The target is an HK97 gp10 family phage protein from Shouchella. Its binding site combines a largely nonpolar surface, formed by several helices, with the exposed edge of a β-strand.

Target sequence: MGLKYGQVKLASFFSRKKREILREINQAIEDTAQYIQAQAMLLAPVDEGNLKNSIQIYYLRGGTAAVVQVEADYGIYVEYGTGIYAVKGNGRSTPWTYYKGGKFYTTRGQRAQPYWNPALDLGHAYFKRRVAAIRI

The binder is a 69-residue miniprotein that starts as: MLEKILRKVLDIMLKKNDEKLKNVDRNKTLSEYSVEELDKYGFLPAASGESLFVFPEKVFEKEVEEELQ

All structures and outcomes described here are computed predictions, and none has been measured. Each step makes one mutation in the binder and compares the result with the working design, the best variant so far.

The first step is A47→I, in the binder's first strand, and computed binding stays about the same. Alanine and isoleucine both rest against target Y80, so the larger side chain finds no new partner. The mutation is not kept.

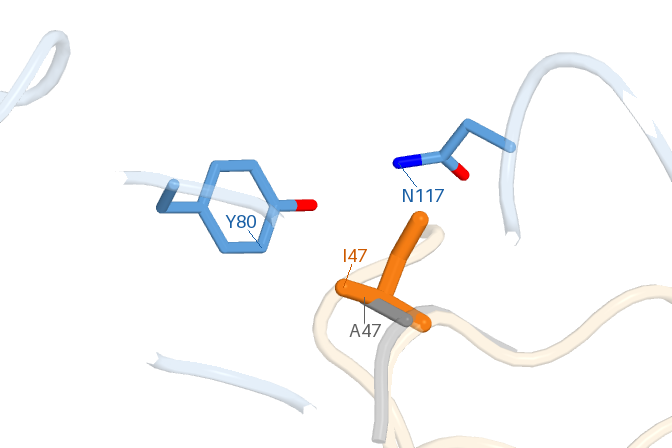
A47→I, with the old side chain in gray, the new one in orange, and target Y80 and N117 in blue. Here and below, any dashes link polar atoms that lie close in one sampled model; the text counts only contacts that most of the models share.

Next door, A46→V comes out about level in the prediction. Alanine's backbone hydrogen bond to target W116 disappears, valine only grazes target L120, and binder A47 leaves target Y80. These contacts seem to contribute little, and alanine stays.

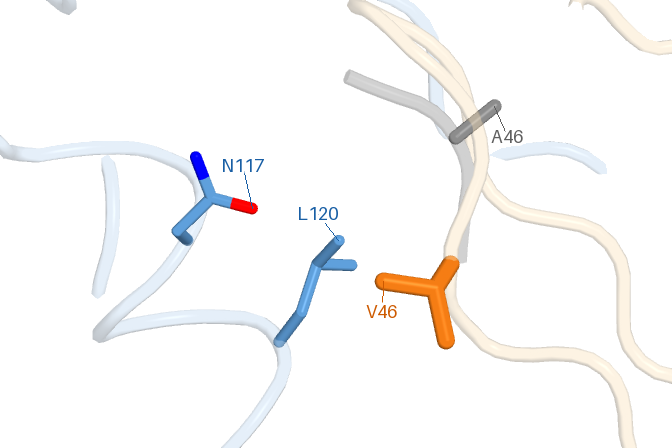
A46→V beside target N117 and L120.

L52→V, in the second strand, makes no appreciable difference to predicted binding. Leucine only brushes target A66 and V67, whereas valine settles against V67. Valine generally suits strands, but the closer fit brings no clear benefit, and leucine is retained.

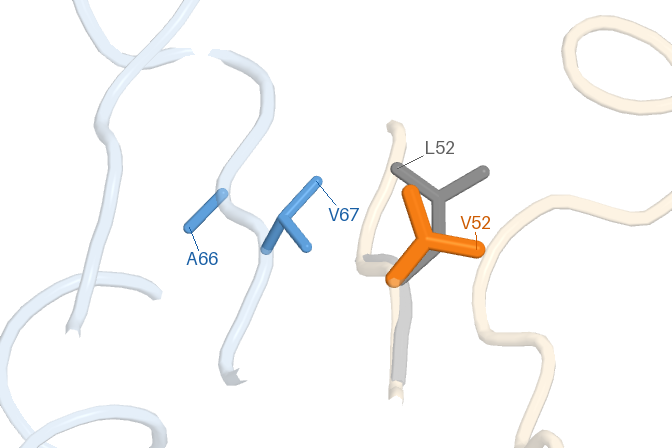
L52→V with target A66 and V67.

In the third helix, E57→Q leaves computed binding essentially unchanged. Glutamine removes the charge while keeping a similar shape, and it lies against target L22 as glutamate does. The starting sequence remains the working design.

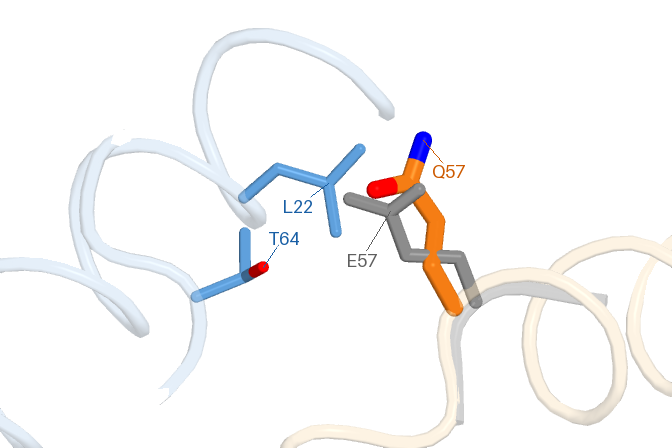
E57→Q near target L22 and T64.

F53→L, in the second strand, is predicted to improve binding. Both residues make a backbone hydrogen bond with target A66 and touch target I29 and T32, but leucine trades target I36 for A33 and F127. A smaller, more flexible side chain may fit better between these helices than a rigid ring. L53 joins the working design.

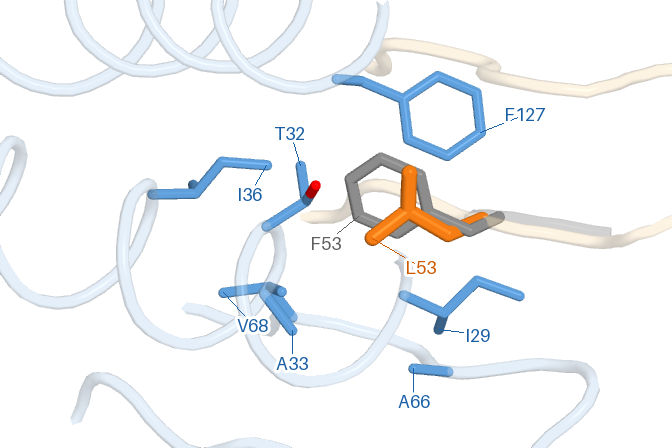
F53→L among target I29, T32, A33, I36 and F127.

On the same face of that strand, S51→W comes out behind in the prediction. The backbone bond with target V68 survives, and the indole adds packing against target T32, A33, I36, V68, W116 and L120. However, binder F43 loses target I36 and L120, which suggests that tryptophan gains its contacts by crowding a neighbor. Serine stays.

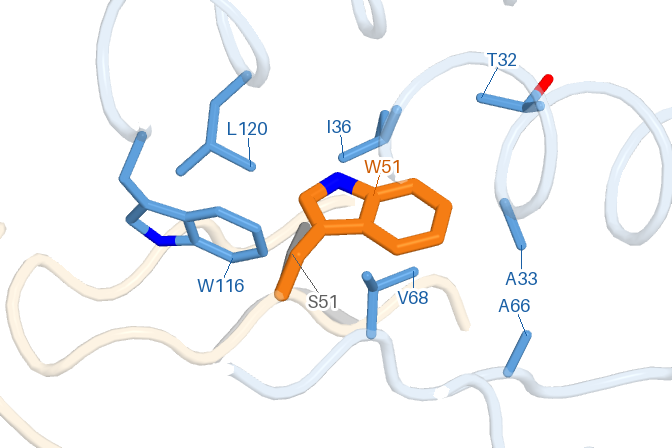
S51→W with target T32, A33, I36, V68, W116 and L120.

With R26→L, in the loop after the first helix, computed binding goes down. Arginine hydrogen-bonds to target N117 and forms a salt bridge with target D121. Leucine's side chain can do neither and finds no lasting contact, so this spot appears to favor a polar partner. Arginine is retained.

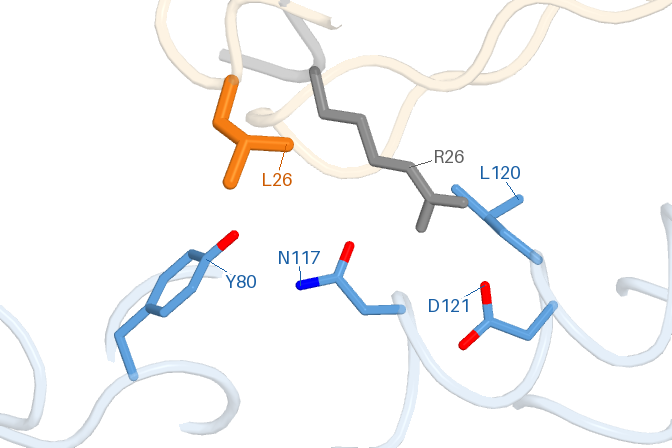
R26→L near target N117 and D121.

V54→N, in the second strand, comes out ahead in the prediction. Valine's packing against target A65 gives way to a hydrogen bond with target R61. Strand side chains alternate direction, so this one points away from the nonpolar pocket holding binder L53, and its amide plausibly suits the more polar surroundings. N54 is carried forward with L53.

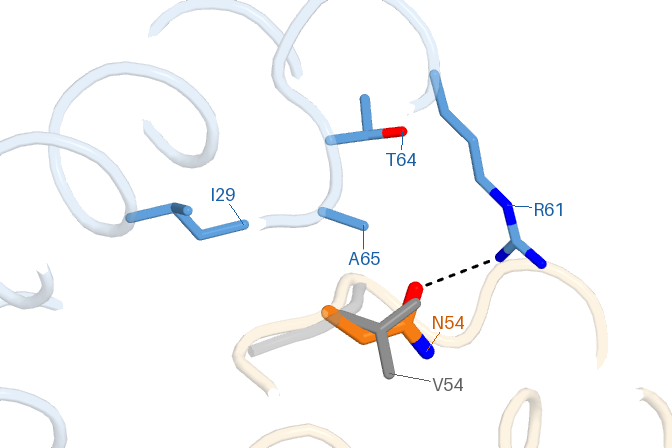
V54→N beside target R61, T64 and A65.

F43→L, in the first strand, is predicted to impair binding severely. Phenylalanine lies across target L120, H124 and F127, while leucine holds no stable contact and the binder shifts on the target. The broad ring seems necessary to span this helix surface, so it stays. The same swap helps at position 53, a reminder that its effect depends on the local shape.

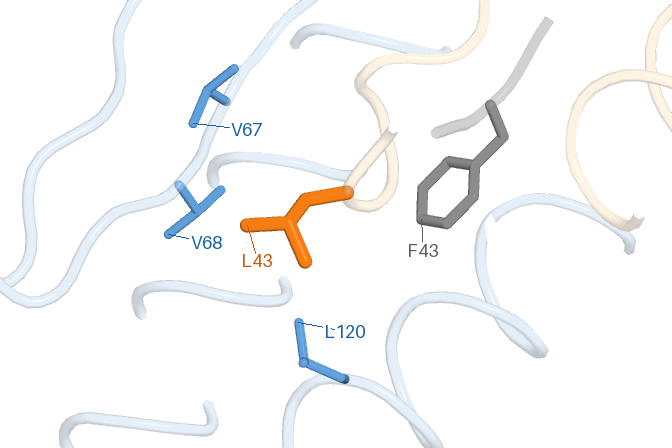
F43→L with target V67, V68 and L120, the old binder overlaid on the new pose.

At the start of the second strand, E50→I lowers computed binding and is dropped. In the working design, glutamate makes a backbone hydrogen bond to target W116, whereas isoleucine leans on target Q69. Glutamate also leans on Q69 in the starting design, so the contacts offer no clear explanation.

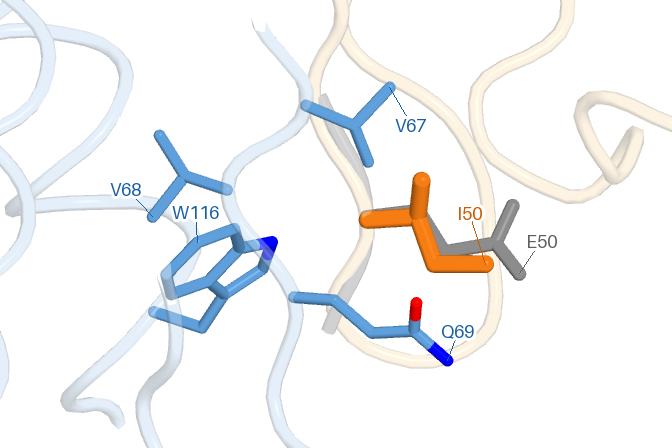
E50→I near target Q69 and W116.

N54→Y revisits the second strand and falls behind in the prediction. Tyrosine still hydrogen-bonds to target R61 and adds packing against R61 and A65, so its own contacts do not explain the decline. The first helix loses some contacts, including binder L10 with target I136, which may contribute. N54 stays.

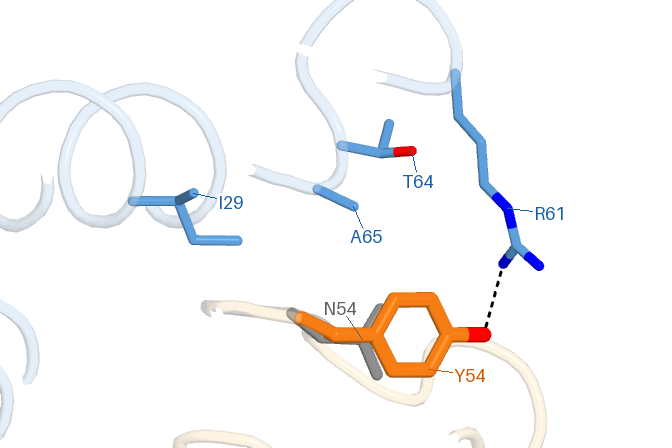
N54→Y beside target R61, T64 and A65.

After G49→V, in the loop between the strands, computed binding goes down sharply. Glycine's backbone pairs with that of target V70. Valine loses this hydrogen bond and merely skims target A66 as the binder moves. Glycine, which is retained, probably permits a backbone shape or close approach that a branched residue cannot.

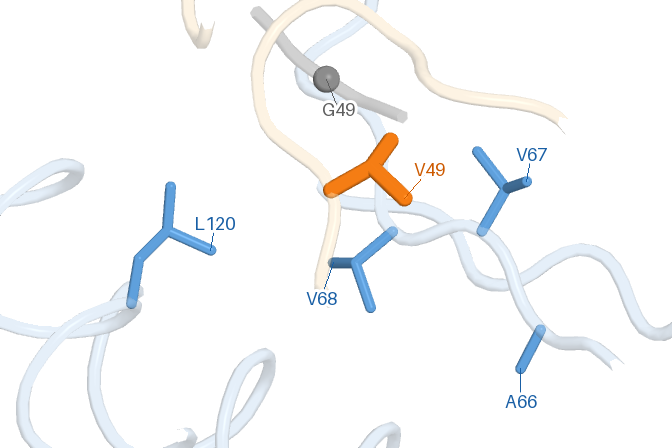
G49→V with target A66, V67 and V68, the old binder overlaid on the new pose.

E50→F, at the next position, is predicted to impair binding. The backbone bond to target W116 is lost, and the ring makes only glancing contact with target V67, V68, Q69, W116 and L120. Together with the isoleucine result, this suggests that there is no useful pocket here for a large nonpolar group. Glutamate stays.

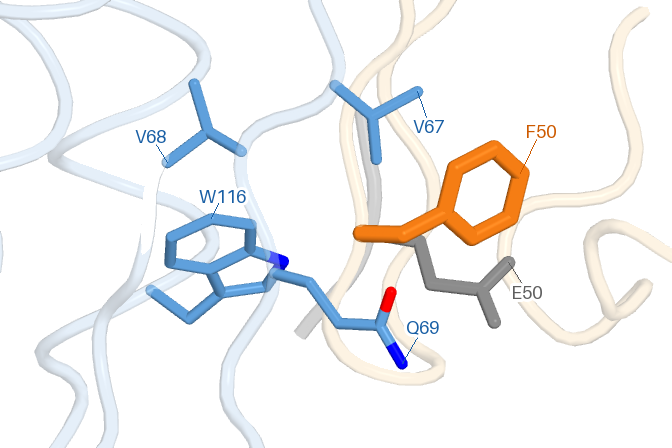
E50→F near target V67, V68, Q69 and W116.

In the first helix, L10→M comes out far behind in the prediction. Leucine touches target I21 and I136, while methionine meets target V131 instead, and binder D18 stops packing against target K128. The two side chains are similar in size and both nonpolar, so leucine's branched shape may be what matters. It is retained.

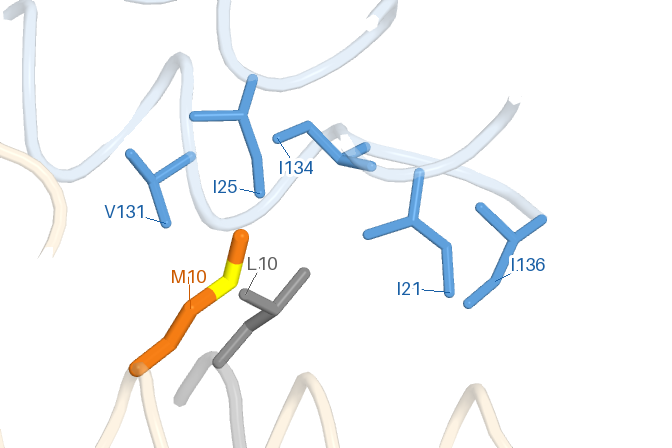
L10→M among target I21, V131 and I136.

F55→V, at the end of the second strand, brings a large drop in computed binding. Phenylalanine nestles against target L22 and I25 while its backbone pairs with target T64. Valine keeps none of this, and the binder changes position. The ring likely anchors this end of the strand, and it stays.

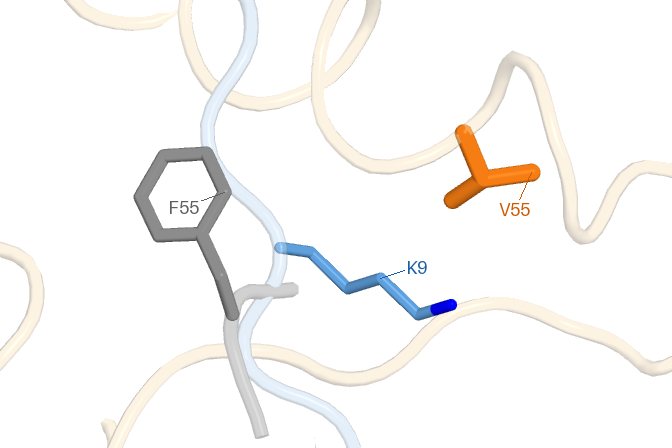
F55→V with target K9, the old binder overlaid on the new pose.

Near the start of the first helix, L2→W is predicted to impair binding. Leucine sits against target F13 and F14, whereas tryptophan leaves F13 and reaches target K17 and I21. The binder shifts, and its R7 loses hold of target A132. Accommodating the bulky ring may displace the helix, and the mutation is not kept.

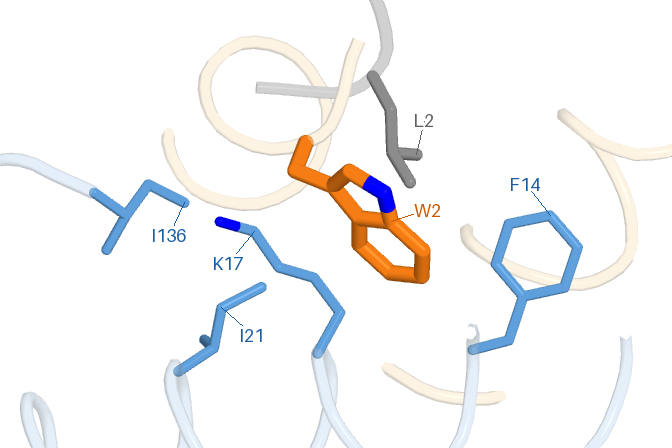
L2→W with target F14, K17 and I21, the old binder overlaid on the new pose.

Further along that helix, L14→F sends computed binding down. Phenylalanine keeps leucine's contacts with target K128 and V131 and adds F127. Again the binder moves and its R7 separates from target A132, so extra bulk may cost more along the helix than it gains locally. Leucine stays.

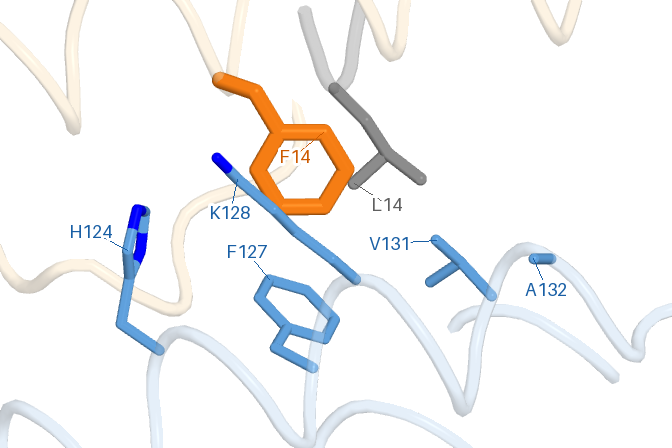
L14→F beside target F127, K128 and V131.

S51→V, in the second strand, comes out ahead in the prediction and is kept. Valine preserves serine's backbone bond with target V68 and its contact with target L120, and adds packing against target V68 and W116. Given the tryptophan result, this space appears to suit a compact nonpolar group.

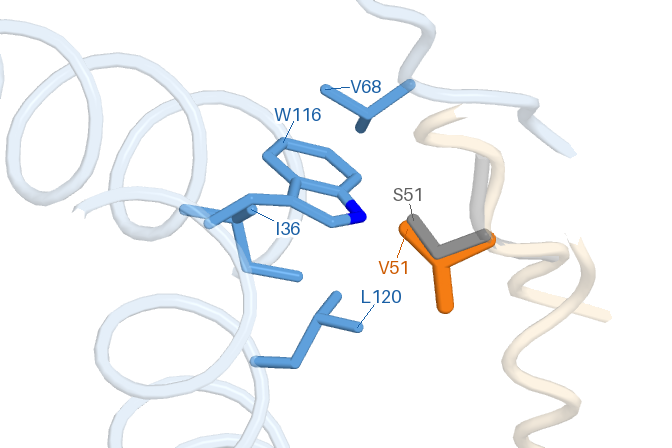
S51→V among target I36, V68, W116 and L120.

The best design of the series carries S51→V, F53→L and V54→N. It comes out far ahead of the start in the prediction, and its interface is modelled with confidence.

Its sequence is: MLEKILRKVLDIMLKKNDEKLKNVDRNKTLSEYSVEELDKYGFLPAASGEVLLNFPEKVFEKEVEEELQ

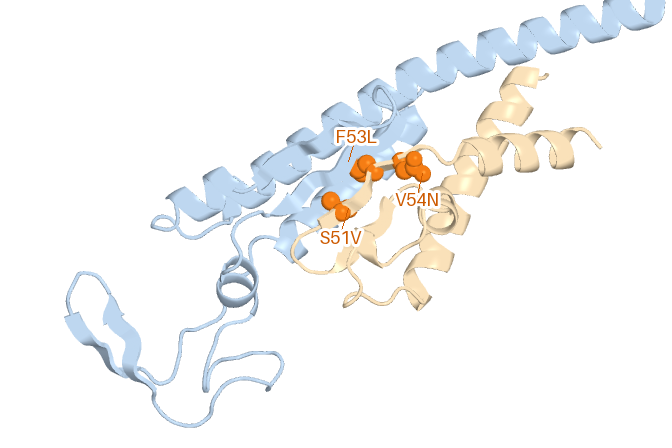
The final complex, with the target in pale blue, the binder in pale orange, and side chains that differ from the start as orange spheres.

Against this target, the predictions favor a binder that pairs its backbone with the strand edge at target T64, A66, V68 and V70 while fitting nonpolar side chains against the adjoining helices. On the binder, that means glycine at 49, compact valine at 51, leucine at 53, and aromatic rings at 43 and 55. Leucines at 2, 10 and 14 seat the first helix. Polar side chains are favored where they meet polar partners, with asparagine at 54 facing target R61 and arginine at 26 reaching target N117.

The predictions argue against shrinking the binder's rings at 43 and 55, replacing G49 with a branched residue, or swapping L10 for methionine. They also disfavor large nonpolar groups at 26 and 50 and bulky aromatics at 2, 14, 51 and 54, where added local packing comes with contacts lost elsewhere.